Interviewer: How does a small protein grip a surface where charged arginines sit among histidines, small polar groups and scattered hydrophobic side chains? That is the problem on this mostly helical site of a DUF5615 family PIN-like protein from Halovivax.

The target sequence is: MTTPPLLLDEHVPRVLEHTFDSSGYETVRADERFEPGTDDEQLFAWCRANGHVLCSNDRDFVSMAEGHDHAGVLLYTDQAWVRTHPRDVLNTVDYVVAEFGSAGLDGQIVWLEAWRDAR

The starting minibinder, with 63 residues, is: NSFFNLDLDNLTDDDLPRAVEQVIEEFKKQGIELSDDQPDKIFDIMYPIFKALKAYLDAKRAQ

Co-folded model of the target and the binder:
């Protein structure tokens, strides 16, 4: 199964970033790839054009994703969970990717805690 | 080999990021005050060092 590349917003902690990277996900940080002040529409357009799935804790991306075509959004709310159990977060993302399969995550908004709990 | 309570001989590459974060958490428990962005800045310094050290030790054990 092919893992999608991930765009991580600036609030995704380094421990989670490197847990994804060590497992073989290609990761790009938004704050390294884009200039400060880049609006969310430009970020979504880039993700769609480059097949990157956005990973974030910011609920504002739900509203933006519903208004735009996108390559998928992985959302979480529990910052302590992602810092203290990054392998569990990784396993949850692996599960999501496997369940959507070759169809991929285009247009999907995924709440990671809900999928963690359903595993 | 143990560095900052990290057991590099028994730690997988997949677990190294969390193990480094645990060292930073221990600094906080000992009363070191960190601003909200400092844990990740410290992580950026520590993780490459421990990753390189683990790689060296893994290669040495393979000889």
């Amino acid at each position: 199964m092919t893992t999608p590349p991930l765009l991580l917003d600036e609030h995704v902690p380094r421990v989670l970033e490197h847990t994804f990277d060590s497992s073989g996900y290609e990761t790009v940080r938004a704050d390294e790839r884009f200039e400060p002040g880049t609006d969310d529409e430009q970020l979504f357009a880039w993700c769609r054009a480059n097949g990157h799935v956005l990973c974030s804790n910011d609920r504002d991306f739900v509203s933006m994703a519903e208004g735009h075509d996108h390559a998928g959004v992985l959302l979480y709310t529990d910052q302590a969970w992602v810092r203290t159990h990054p392998r569990d977060v990784l396993n949850t993302v692996d599960y999501v990717v496997a369940e959507f399969g070759s169809a991929g995550l285009d247009g999907q908004i995924v709440w990671l805690e809900a999928w963690r709990d359903a595993r | 080999n143990s560095f900052f309570n990290l057991d590099l001989d028994n730690l997988t590459d997949d677990d190294l990021p969390r193990a480094v974060e645990q060292v930073i958490e221990e600094f906080k428990k000992q009363g070191i005050e960190l601003s909200d962005d400092q844990p990740d800045k410290i992580f950026d310094i520590m993780y490459p060092i421990f990753k390189a050290l683990k790689a060296y030790l893994d290669a040495k054990r393979a000889q």

Designer: The binder meets it with two helices, setting acidic groups against the arginines and rings against the target's Val15 and His18. All structures and outcomes here are model predictions, untested by experiment. Each mutant is compared with the parent, the best design so far.

Interviewer: The binder's Arg61, late in helix 2, has no lasting contact with the target. Does R61K improve binding, or is it a liability?

Designer: Neither; it's predicted to be neutral. Lysine keeps the charge and also stays clear of the target, so the parent stands.

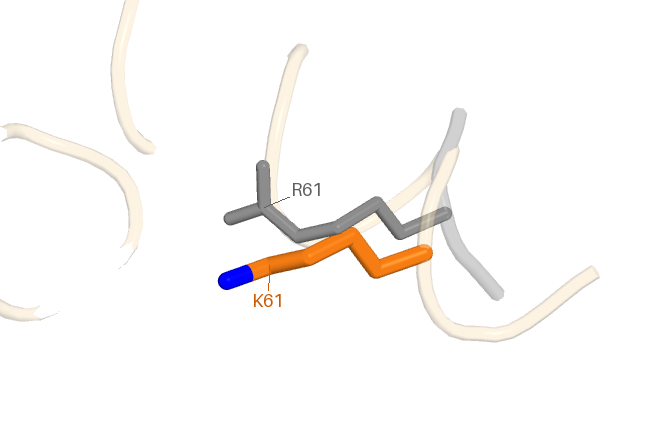
R61K, with no target residue near enough to draw; close-ups show the old side chain in gray, the new in orange and target residues in blue. In every panel, a dashed line is a polar contact in that particular model; the text counts only contacts that most of the models share.

Interviewer: Thr12, in a binder loop, only grazes the target's Arg87. Does T12I reduce the binder's hold?

Designer: Yes, the predicted hold falls sharply, and no reliable bound arrangement emerges. So faint a contact doesn't explain that. Perhaps threonine's hydroxyl stabilizes the start of helix 1.

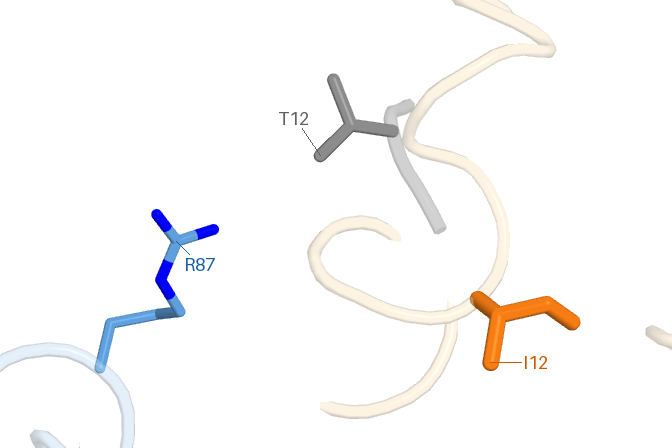
T12I, overlaid on the parent's pose, with target Arg87.

Interviewer: Phe43, on binder helix 2, rests against the target's Arg14, Val15 and His18. Is F43W worth synthesizing for tighter binding?

Designer: No, it's predicted to bind far worse, with no convincing placement on the target. The larger indole probably overfills a space that suits a phenyl ring.

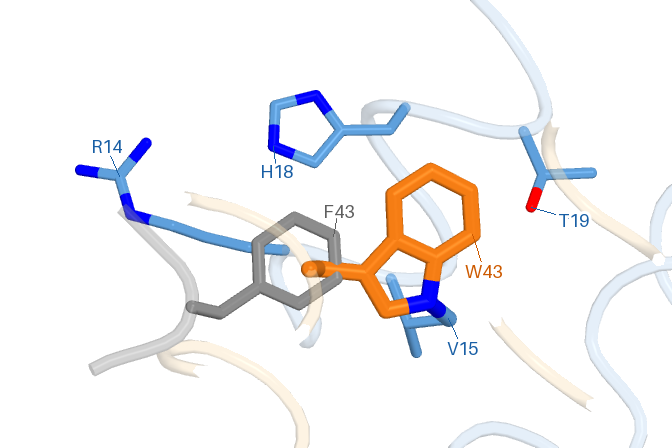
F43W with target Arg14, Val15, His18 and Thr19.

Interviewer: A turn along, the binder's Tyr47 lies against target His18. Is Y47E predicted to strengthen or weaken binding?

Designer: To weaken it greatly; the modelled complex becomes uncertain. A carboxylate presumably can't replace the broad surface that a ring offers histidine.

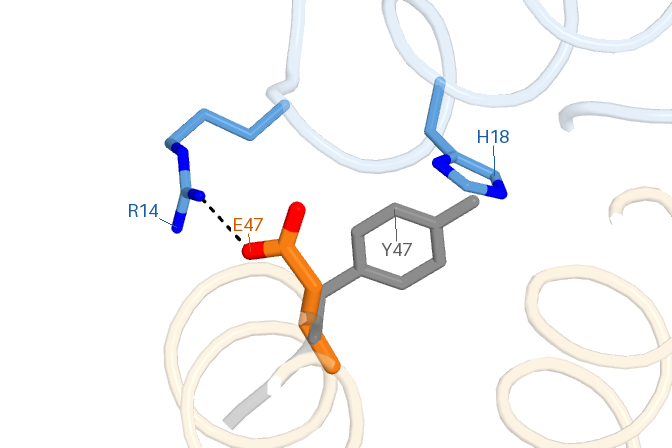
Y47E with target Arg14 and His18.

Interviewer: Asp40, also on binder helix 2, touches target Arg14, hydrogen-bonds to its backbone and forms a salt bridge with target Arg83. Does D40N weaken or strengthen binding?

Designer: It weakens predicted binding severely, leaving no dependable pose. Asparagine is nearly the same size but neutral, which suggests that the negative charge matters here.

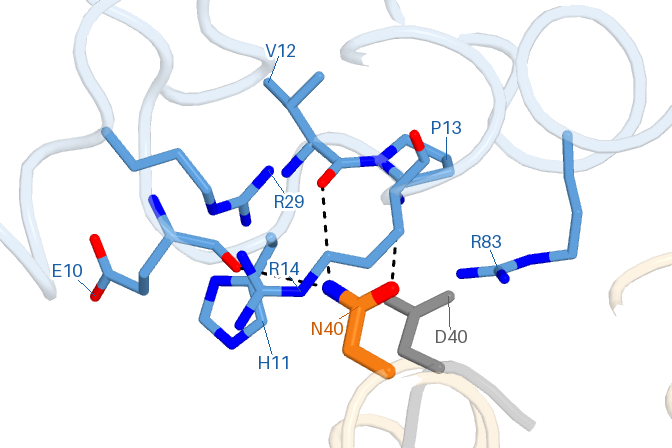
D40N with nearby target residues, including Pro13, Arg14 and Arg83.

Interviewer: The binder's Asp44 lies against target Arg14 in a salt bridge. How does D44E alter the interaction?

Designer: The predicted interaction is greatly diminished, with no trustworthy pose. The charge survives, so the extra methylene may misplace the carboxylate.

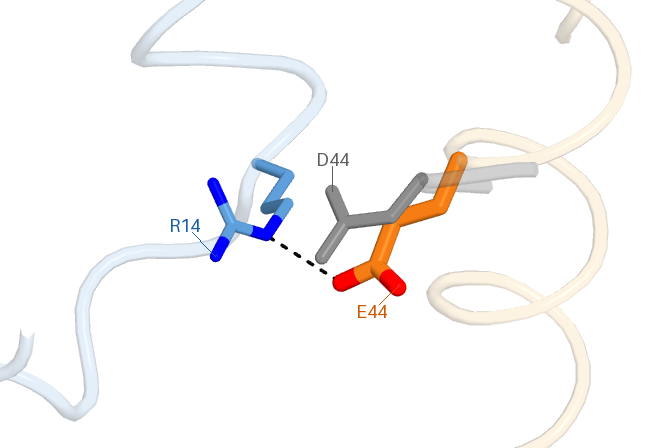
D44E with target Arg14.

Interviewer: On binder helix 1, Glu21 touches target Val15 and pairs with the charge of target Arg83. Is E21W an improvement or a liability?

Designer: A serious liability in the prediction, which can't place the binder with confidence. Tryptophan removes the charge and adds bulk, and either could be responsible.

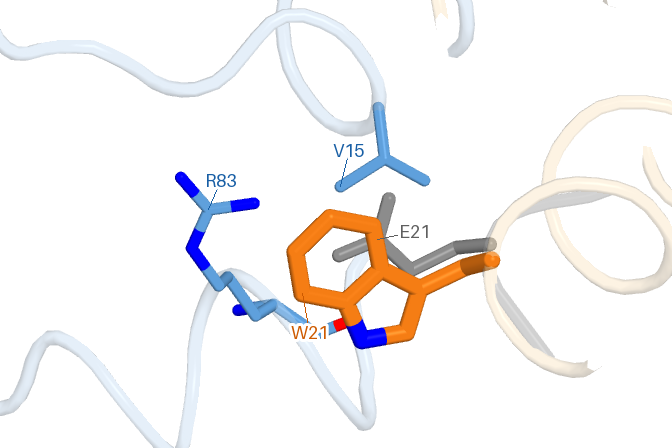
E21W, overlaid on the parent's pose, with target Val15 and Arg83.

Interviewer: Back to the binder's Tyr47, against target His18. Does Y47L loosen the hold?

Designer: Yes, the predicted hold is much reduced, and no clear pose remains. Leucine is hydrophobic but shorter and not flat, so greasiness alone seems insufficient.

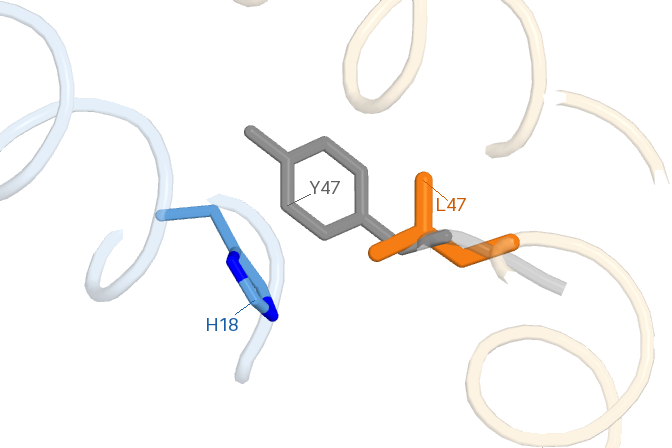
Y47L with target His18.

Interviewer: Arg18, on binder helix 1, touches the target's Thr84 and Pro86 and hydrogen-bonds to the Thr84 backbone. Is R18Q worth making?

Designer: Yes, likely worth it: predicted binding improves, and this mutant becomes the parent. Gln18 keeps the Pro86 contact and hydrogen-bonds to the backbone of target Arg87 instead. The binder's Glu21 now leans on target Arg83, while its Asp14 stops packing against Arg87. Removing a positive charge near those arginines plausibly eases repulsion.

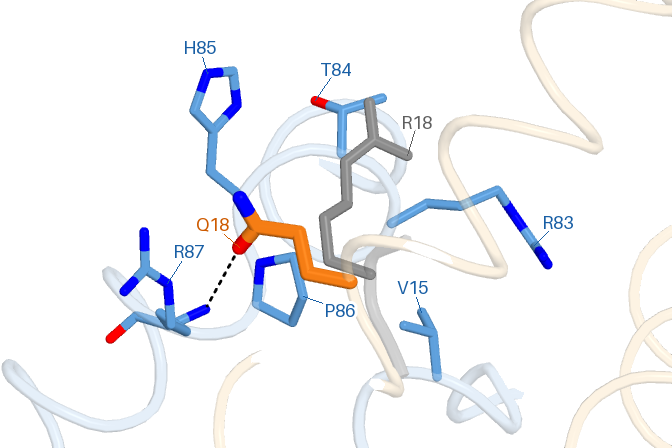
R18Q with target Val15 and the stretch from Arg83 to Arg87.

Interviewer: In this parent, the binder's Tyr47 still meets target His18. Is Y47T expected to strengthen or weaken binding?

Designer: To weaken it drastically, with no credible pose. Glutamate, leucine and threonine all fare badly, so the aromatic ring is probably what this arrangement needs.

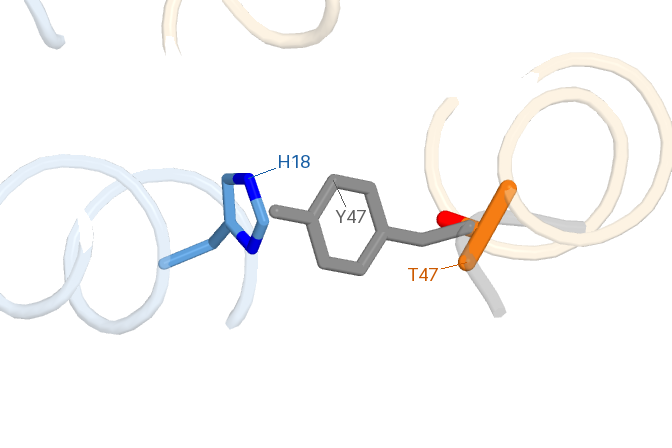
Y47T with target His18.

Interviewer: Asp36, in the loop between the binder's helices, makes no persistent target contact. Does D36E weaken or strengthen binding?

Designer: Neither; predicted binding is steady, and the parent stays. Glu36 doesn't engage the target either. The hydrogen bond from binder Gln18 to target Arg87 disappears at no evident cost, so it probably contributes little.

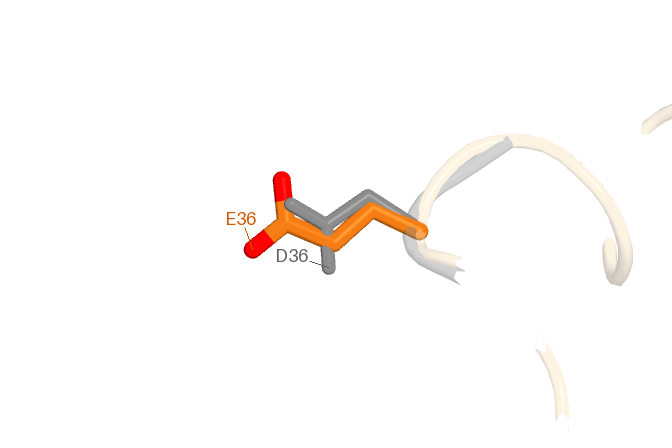
D36E, with no target residue near enough to draw.

Interviewer: Asp14, early in binder helix 1, hydrogen-bonds to target Ser22. How does D14E change the interaction?

Designer: Its predicted strength is essentially unaltered, so the mutation isn't kept. Glu14 trades that bond for contact with target Ser23 and Arg87, and binder Gln18 again loses its backbone hydrogen bond. The gains and losses may cancel.

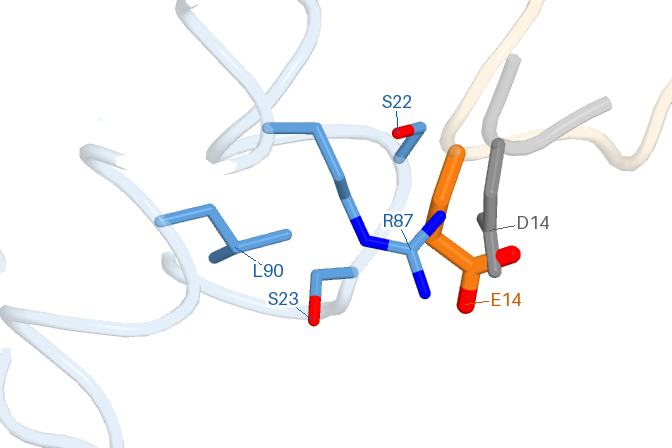
D14E with target Ser22, Ser23, Arg87 and Leu90.

Interviewer: Take that same Asp14, bonded to target Ser22. Does D14M help or hurt?

Designer: It improves predicted binding and joins R18Q in the parent. Met14 lies against target Arg87, although the Gln18 hydrogen bond goes, as does a contact between binder Pro17 and target Thr19. Glutamate also reaches Arg87 without a gain, so a nonpolar chain may better suit the arginine's hydrocarbon stem and cost less to take out of water.

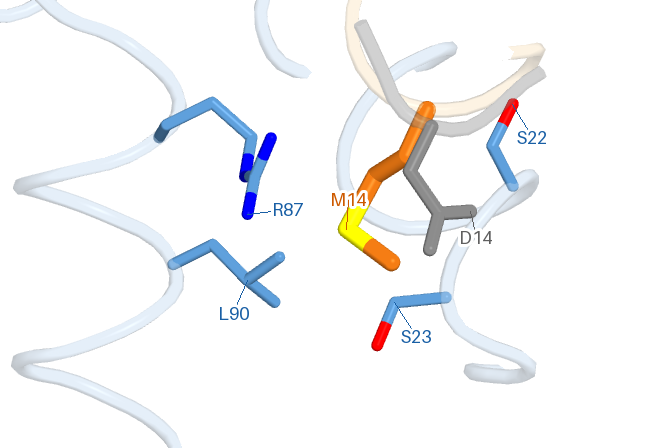
D14M with target Ser22, Ser23, Arg87 and Leu90.

Interviewer: Pro17, in binder helix 1, sits against target His18. Does P17T reduce the hold?

Designer: Yes, the predicted hold drops steeply, and the pose is no longer reliable. Proline's rigid ring may both fit the histidine and shape this end of the helix.

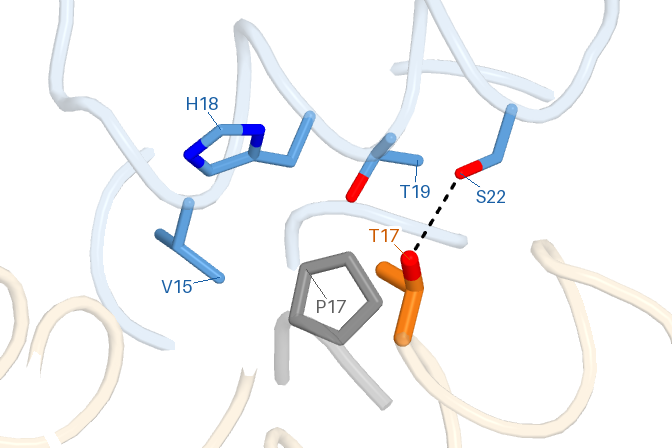
P17T with target Val15, His18, Thr19 and Ser22.

Interviewer: Val20, on the same binder helix, has no stable contact with the target. Is V20Y worth synthesizing?

Designer: Likely so. It's predicted to bind better and is carried forward. Tyr20 nestles against the target's Val15, Arg83 and Pro86 and hydrogen-bonds to the Arg83 backbone, apparently filling a space that valine can't reach.

The pose also shifts. Binder Asp13 now touches target His18 and Ser22, with a backbone hydrogen bond to His18. Binder Asp15 loses its salt bridge to target Arg87, while Gln18 leaves target Pro86 and Glu21 leaves target Val15. The gain may reflect this whole rearrangement.

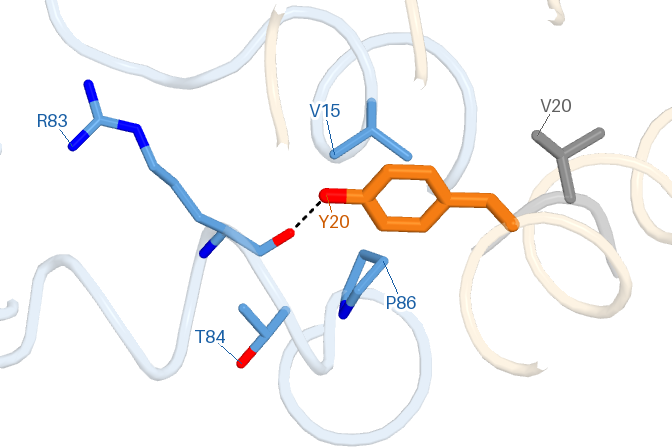
V20Y, with the old binder overlaid on the new pose, beside target Val15, Arg83, Thr84 and Pro86.

Interviewer: Binder Asp36 now makes a backbone hydrogen bond with target Arg83. Is D36Q predicted to strengthen or weaken binding?

Designer: Neither; predicted binding stays about the same, and so does the parent. Gln36 only brushes Arg83. As with glutamate earlier, this loop position seems tolerant.

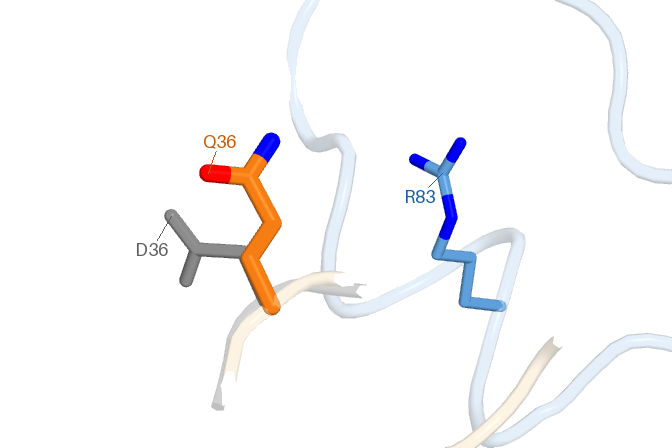
D36Q with target Arg83.

Interviewer: Binder Met14 now lies among the target's Thr19, Ser22, Ser23, Arg87 and Leu90. Does M14I weaken or strengthen binding?

Designer: It weakens predicted binding. Ile14 keeps no lasting target contact, though binder Tyr47 regains a contact with target His18 that the parent has lost. Isoleucine is shorter and branches near the backbone, so it probably lacks methionine's reach. Met14 stays.

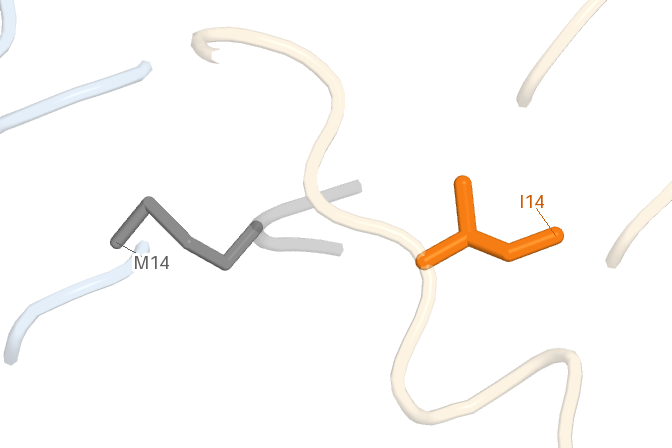
M14I, with the old binder overlaid on the new pose and no target residue near enough to draw.

Interviewer: Which design comes out best overall?

Designer: The one carrying R18Q, D14M and V20Y. It's predicted to bind far better than the start, with a confidently modelled interface.

Its sequence is: NSFFNLDLDNLTDMDLPQAYEQVIEEFKKQGIELSDDQPDKIFDIMYPIFKALKAYLDAKRAQ

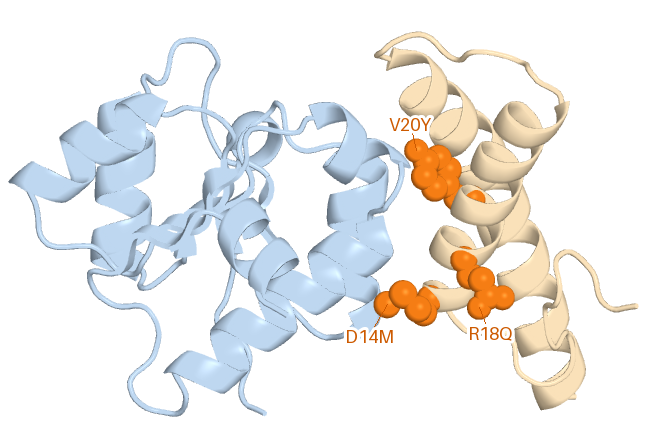
The final complex, with the target in pale blue, the binder in pale orange and the side chains that differ from the start as orange spheres.

Interviewer: So what does this target want from a binder?

Designer: On binder helix 1, the predictions favor a long, flexible, nonpolar side chain at 14, reaching toward target Arg87 and Leu90, and proline at 17 against target His18. They prefer neutral glutamine to arginine at 18, and tyrosine to valine at 20, where it can both pack and hydrogen-bond. Glutamate stays at 21, now paired with target Arg87.

On helix 2, they favor aspartate at 40 for target Arg83, and phenylalanine at 43 against target Arg14, Val15 and His18. Asp44 and Tyr47 matter in the earlier pose. Neither has a steady contact in the final one, but no mutant shows they are dispensable there, so both are best kept, as is Thr12. Positions 36 and 61 tolerate the changes tried.

The predictions argue against tryptophan at 21 or 43, neutralizing Asp40, lengthening Asp44, replacing the rings at 17 and 47, and putting isoleucine at 12 or 14.